Mutating a minibinder against a PaaI family thioesterase

The target is a PaaI family thioesterase from Actinomycetes.

Target sequence: MTVAEPLTGLDFLRAMVDGRSPQAAICRTLGFALVDATAEAAVFEGMAGEHLYNPMNTVNGGFLATLLDAATASAVIARLPAGVATTTAQLNVNFVRPVSARSGLLRATGTVVHIGRTMATAEGRVEGVDGKLYAHGTATCAVFPAAA

Starting minibinder sequence: SALAAVTAGWSPRAVRRLRIHSRMYRAMARQNGGTLSDTQLEQIKNLVKAFVAAELADDDDDDDDDAEDLDEDELDIYYEAFVAAIFDDDDDDD

None of these binders has been made or tested, and every structure and binding effect described here is a computed prediction.

1. Tyr25Asn in the binder, compared with the starting design as the current lead, produces looser predicted binding. Tyr25, in helix 2, only grazes target Met47, and asparagine finds no stable partner. Binder Met24 also shifts, leaving target Gly31 for Gln23 and Cys27. The aromatic ring may help position the helix more than its slight contact suggests.

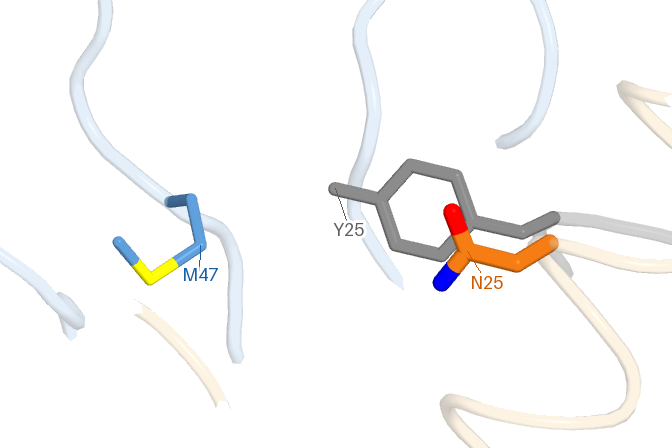
Tyr25Asn near target Met47, with the old side chain in gray, the new one in orange and target residues in blue. Each close-up shows one of several predicted models, with close polar atoms joined by dashes; the text follows the consensus of the predictions, so the two can differ.

2. Computed for His21Leu: much weaker binding to the target. His21, in helix 2, lies against Glu45 on a target strand and hydrogen-bonds to it. With leucine, the binder can no longer be placed reliably on the target. A likely cause is that a hydrocarbon side chain leaves the carboxylate without its partner.

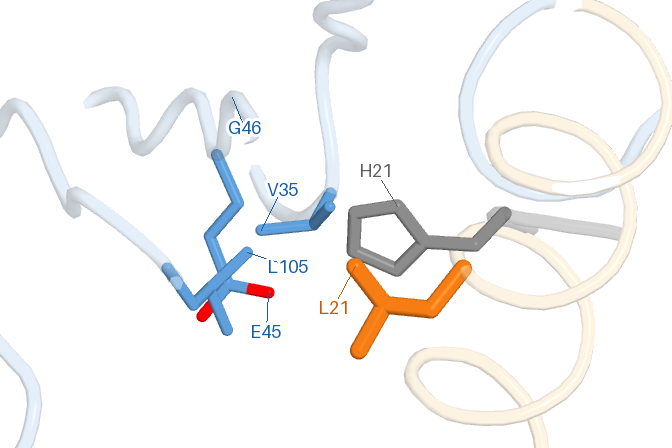
His21Leu with target Val35, Glu45, Gly46 and Leu105.

3. The interaction made by the His21Met/Arg23Glu/Leu47Phe/Phe51Arg variant is predicted to lose a great deal of strength against the current lead. In helix 2, Met21 only brushes target Ala33 and Glu45, while Glu23 gives up arginine's hydrogen bond to the target Val17 backbone and its contact with Gly19. In helix 3, Phe47 still meets target Met47 and Leu105. Arg51 trades contact with Leu105 for a salt bridge to Glu45, close to the target's similarly charged Arg107. New salt bridges from binder Arg16 and Arg17 to target Asp36 do not compensate. Losing His21 is a plausible cause, though any of the four mutations may contribute.

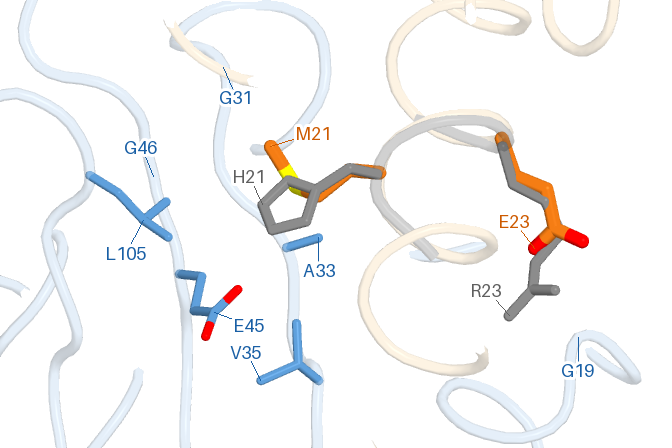
His21Met and Arg23Glu with target residues including Gly19, Ala33 and Glu45.

4. Applied to the current lead, Tyr25Glu disfavors binding in the model. Like asparagine, glutamate loses the faint contact with target Met47, and binder Met24 shifts in the same way. Binder Arg23 also slips off target Gly19. Two smaller polar replacements now agree, suggesting that tyrosine's bulk supports the neighboring side chains.

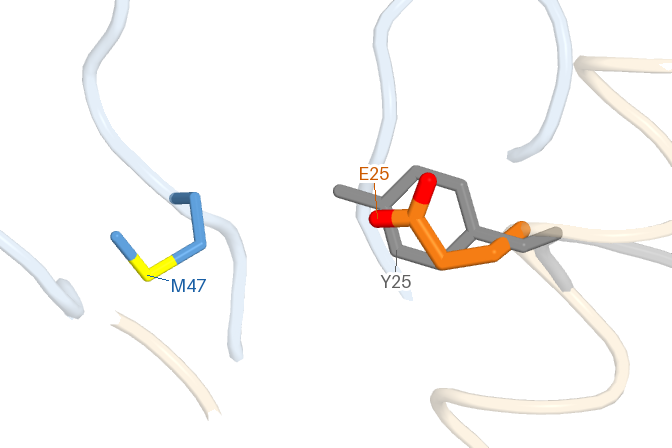
Tyr25Glu near target Met47.

5. If the binder takes on Gln31Asp, its engagement with the target is expected to be enhanced. Gln31, in helix 2, hydrogen-bonds to Arg28 on a target helix. Aspartate rests against the same arginine and forms a salt bridge, so the added charge attraction probably explains the gain. This variant becomes the current lead.

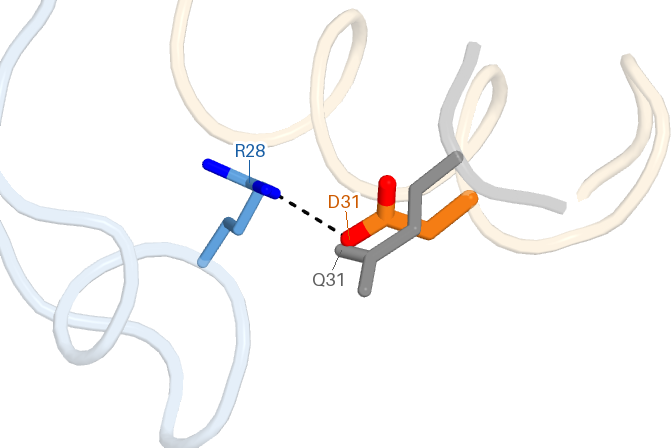
Gln31Asp beside target Arg28.

6. Ile20Val, when compared with the current lead, produces equivalent predicted binding. Either branched side chain at this helix 2 position nestles against target Val17 and Val35, so isoleucine's extra carbon seems dispensable. Binder Met24 gains a contact with target Ala33 to no clear benefit, and the lead keeps Ile20.

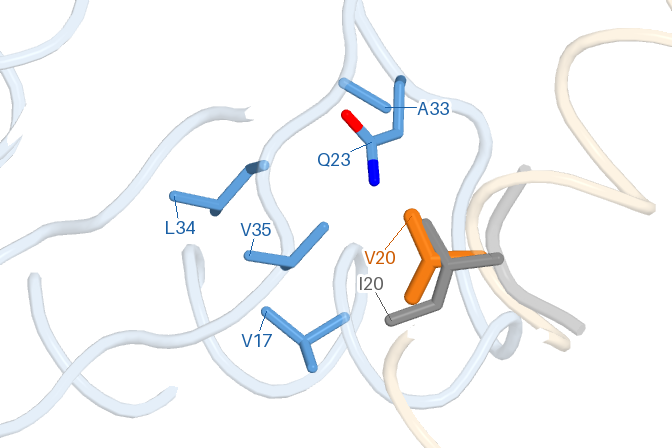
Ile20Val with target Val17, Gln23, Ala33, Leu34 and Val35.

7. Computed for Asp31Glu/Thr39Asp/Gln43Arg/Ala84Asp: essentially unaltered binding to the target. Glu31 preserves the salt bridge to target Arg28. In helix 3, Arg43 touches and hydrogen-bonds to the target's loop residue His51, just as glutamine does, and Asp39 adds only a glancing contact there. Position 84, in helix 4, stays clear of the target. The main interactions survive, consistent with the neutral result, and the lead is unchanged.

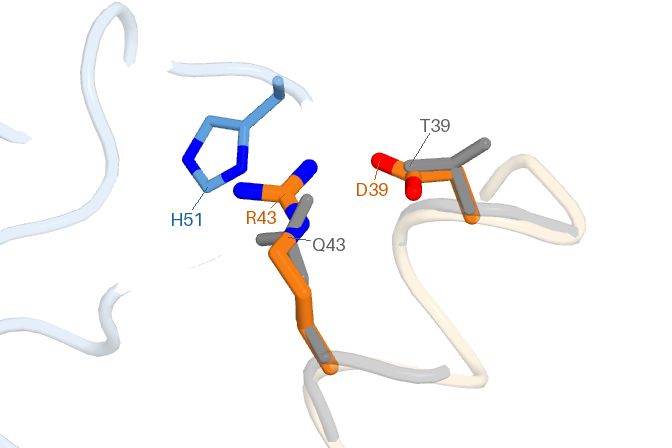
Gln43Arg and Thr39Asp near target His51.

8. The interaction made by the Ile20Val/Gln43Arg/Ile44Ala/Ala50Ile variant gains predicted strength over the current lead. Val20 and Arg43 retain their predecessors' partners, binder Met24 again reaches target Ala33, and position 44 has no lasting contact before or after. In helix 3, Ile50 reaches target Met47, Gly104 and Leu105, where alanine has no stable contact. Covering this largely nonpolar patch is the likeliest source of the gain, but Ala50Ile is never tried alone. All four mutations pass into the current lead.

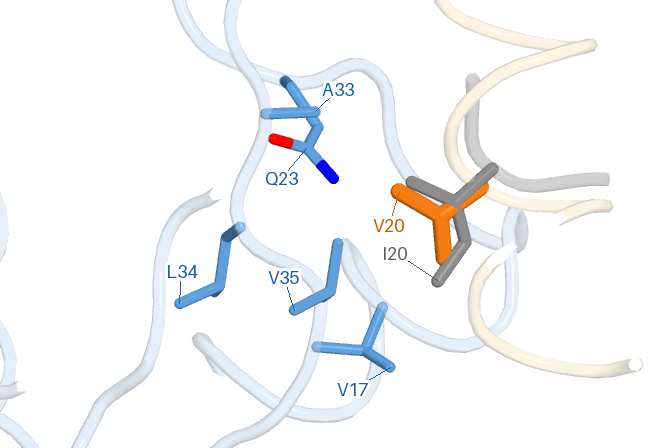
Ile20Val, one of this variant's mutations, with target residues including Val17, Ala33 and Val35.

9. Applied to the current lead, Arg23Leu/Met24Thr/Asp31Gln/Leu47Met is predicted to disfavor binding strongly. Leu23 cannot hydrogen-bond to the target Val17 backbone and hardly reaches Gly19. Met24 spreads across target Arg28, Gly31, Phe32 and Ala33, whereas the shorter threonine only skims that surface. Gln31 reduces the salt bridge with target Arg28 to a hydrogen bond, reversing the earlier gain. Binder Met47 keeps leucine's partners, and binder Phe51 settles against target Leu105. Several helix 2 contacts weaken together, so their shares of the loss cannot be separated.

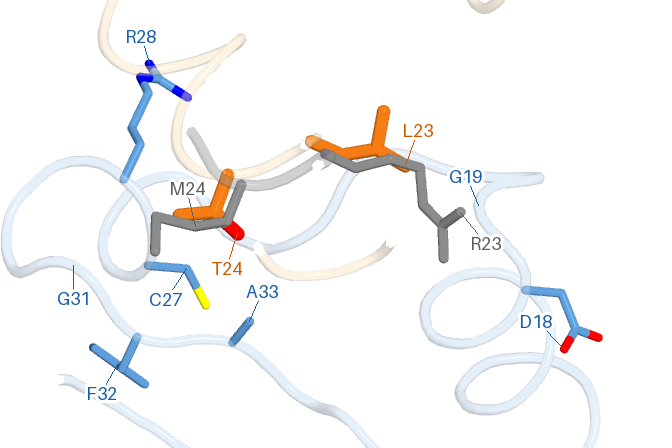
Met24Thr and Arg23Leu with target residues including Gly19, Arg28, Phe32 and Ala33.

10. If the binder takes on Lys49Arg, its modelled engagement with the target will likely be preserved. This helix 3 mutation keeps the positive charge, and neither side chain has a lasting contact with the target. The lead retains lysine.

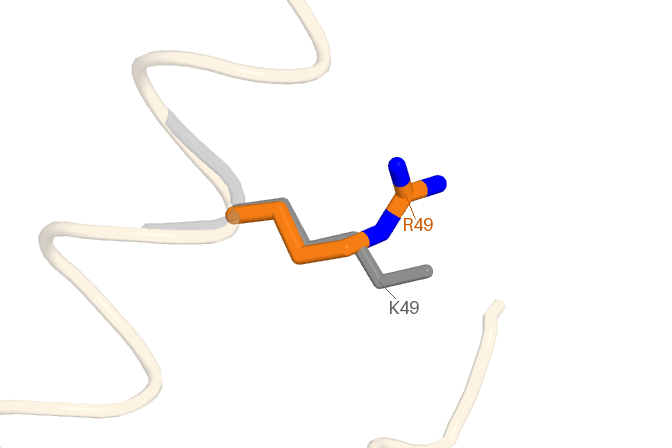
Lys49Arg, with no target residue close enough to draw.

11. Met28Gln, when compared with the current lead, produces equivalent predicted binding. Both side chains extend from helix 2 to lie against target Arg28, and glutamine adds a hydrogen bond to its backbone. Meanwhile, binder Met24 loses contact with target Phe32. The two changes may cancel, and Met28 stays in the lead.

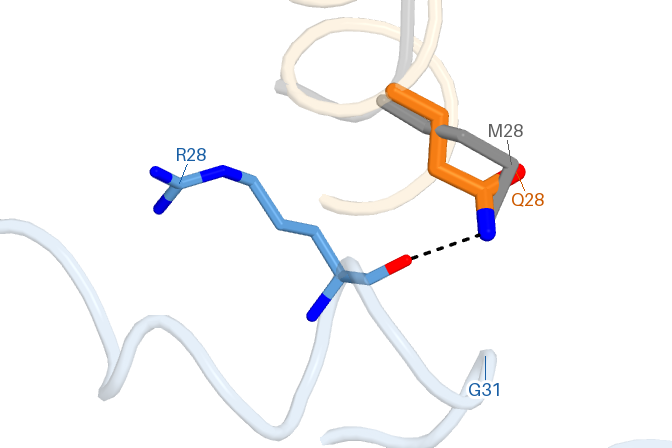
Met28Gln with target Arg28 and Gly31.

12. Computed for Arg30Glu: little change in binding to the target. Although position 30 adjoins binder Asp31 in helix 2, neither charge engages the target steadily from here. A salt bridge appears between binder Arg13 and target Asp36 without evident benefit, and the mutation is not adopted.

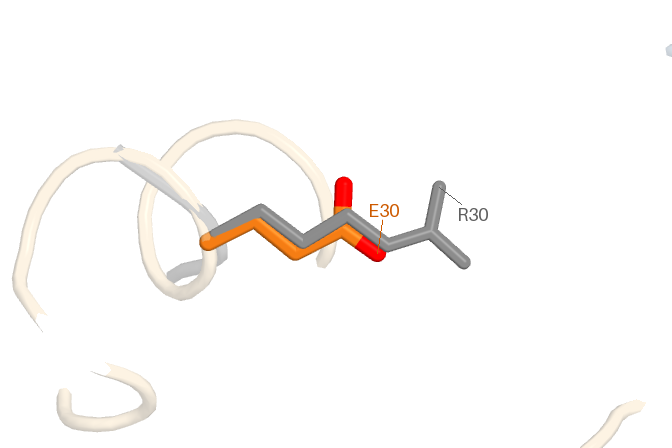
Arg30Glu, with no target residue within drawing range.

13. The interaction made by the Asp90Ser variant is expected to keep the strength of the current lead. Position 90 lies in helix 5, in the binder's acidic tail, and neither residue contacts the target consistently. This one charge seems unimportant, and the lead stands.

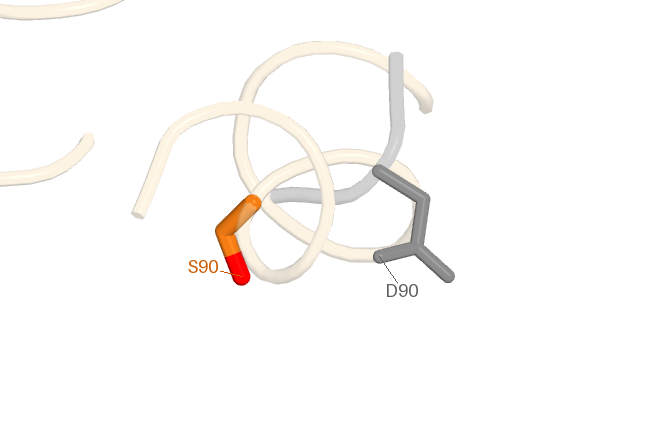
Asp90Ser, with the old binder laid onto the new pose and no target residue near enough to show.

14. Applied to the current lead, Ala27Glu/Leu47Phe/Ile50Leu/Phe51Leu disfavors predicted binding. Glu27 touches target Arg28, as alanine does, but forms no salt bridge, and Phe47 keeps leucine's partners. Leu50 holds target Met47 but loses Gly104 and Leu105, while Leu51 gives up light contacts with Glu45 and Leu105. Elsewhere, binder Arg16 gains contacts with target Val17, Val35 and Asp36, but binder Arg17 leaves Val35 and binder Met24 leaves Arg28. Thinner coverage around target Leu105 may explain the decline, though no single mutation is isolated.

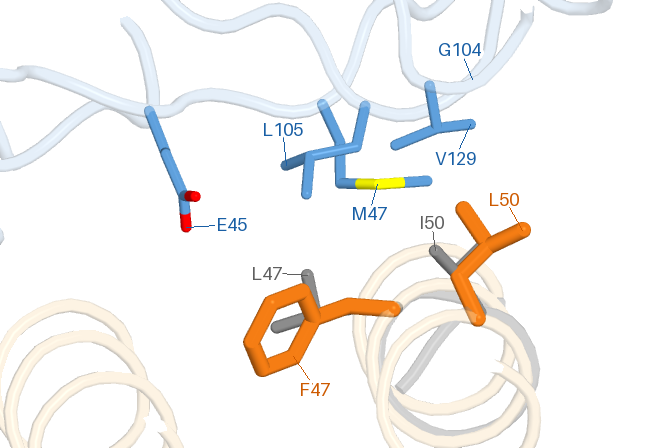
Ile50Leu and Leu47Phe with target residues including Met47, Gly104 and Leu105.

15. If the binder takes on Asp69Gly, its engagement with the target is predicted to be preserved. This loop position has no stable target contact in either form. The salt bridge from binder Arg13 to target Asp36 reappears, again without a clear gain, and the lead keeps aspartate.

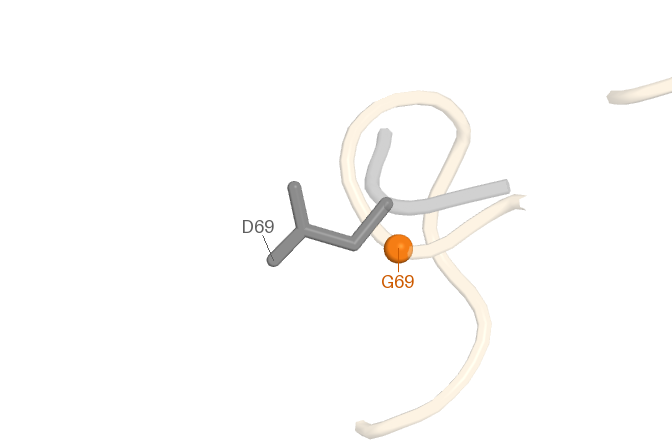
Asp69Gly, with no target residue close enough to appear.

16. His21Arg, when compared with the current lead, produces far looser predicted binding. The histidine's contact and hydrogen bond with target Glu45 give way to a complex with no dependable modelled arrangement. Arginine could in principle pair with glutamate, so the site appears to need histidine's compact shape and hydrogen-bond geometry, which a positive charge does not replace.

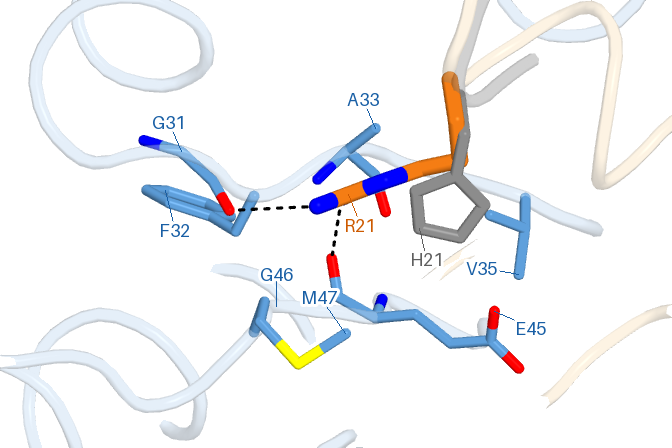
His21Arg with target residues including Ala33, Val35, Glu45 and Met47.

The best design overall is variant 8, carrying Ile20Val/Gln31Asp/Gln43Arg/Ile44Ala/Ala50Ile. It is predicted to bind better than the starting design, with a confidently modelled interface.

Final minibinder sequence: SALAAVTAGWSPRAVRRLRVHSRMYRAMARDNGGTLSDTQLERAKNLVKIFVAAELADDDDDDDDDAEDLDEDELDIYYEAFVAAIFDDDDDDD

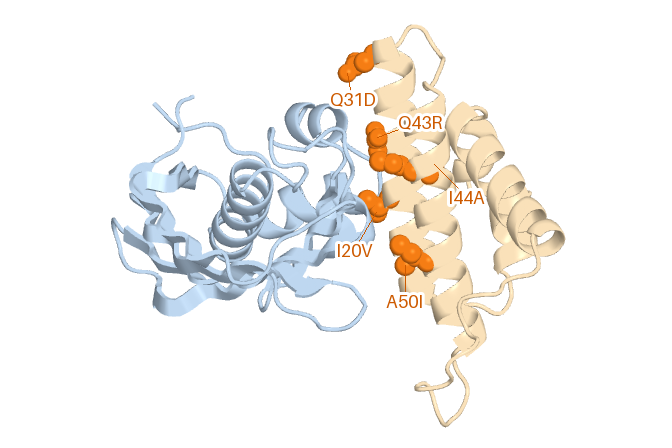
The final complex, with the target in pale blue, the binder in pale orange and side chains that differ from the start as orange spheres.

The predictions favor a binder that meets this target with helices 2 and 3. In helix 2, they most strongly favor His21 opposite target Glu45, along with an acidic residue at position 31 for target Arg28. Position 20 accepts valine or isoleucine against target Val17 and Val35, position 28 accepts methionine or glutamine, and Tyr25 is preferred to the polar replacements tried. Arg23, bonded to the target backbone, and the long, nonpolar Met24 appear worth keeping, though they change only alongside other residues. Binder Arg17 also bridges to Glu45, but its contribution is untested.

In helix 3, the predictions favor nonpolar coverage of target Met47, Gly104 and Leu105, which Leu47 and Ile50 supply, and a hydrogen-bonding glutamine or arginine at position 43 for target His51. They argue against replacing His21, shrinking Tyr25, or combining mutations that thin the contacts around target Arg28 and Leu105. Extra salt bridges to target Asp36 and the changes tried at noncontacting positions 30, 49, 69 and 90 offer no clear predicted gain.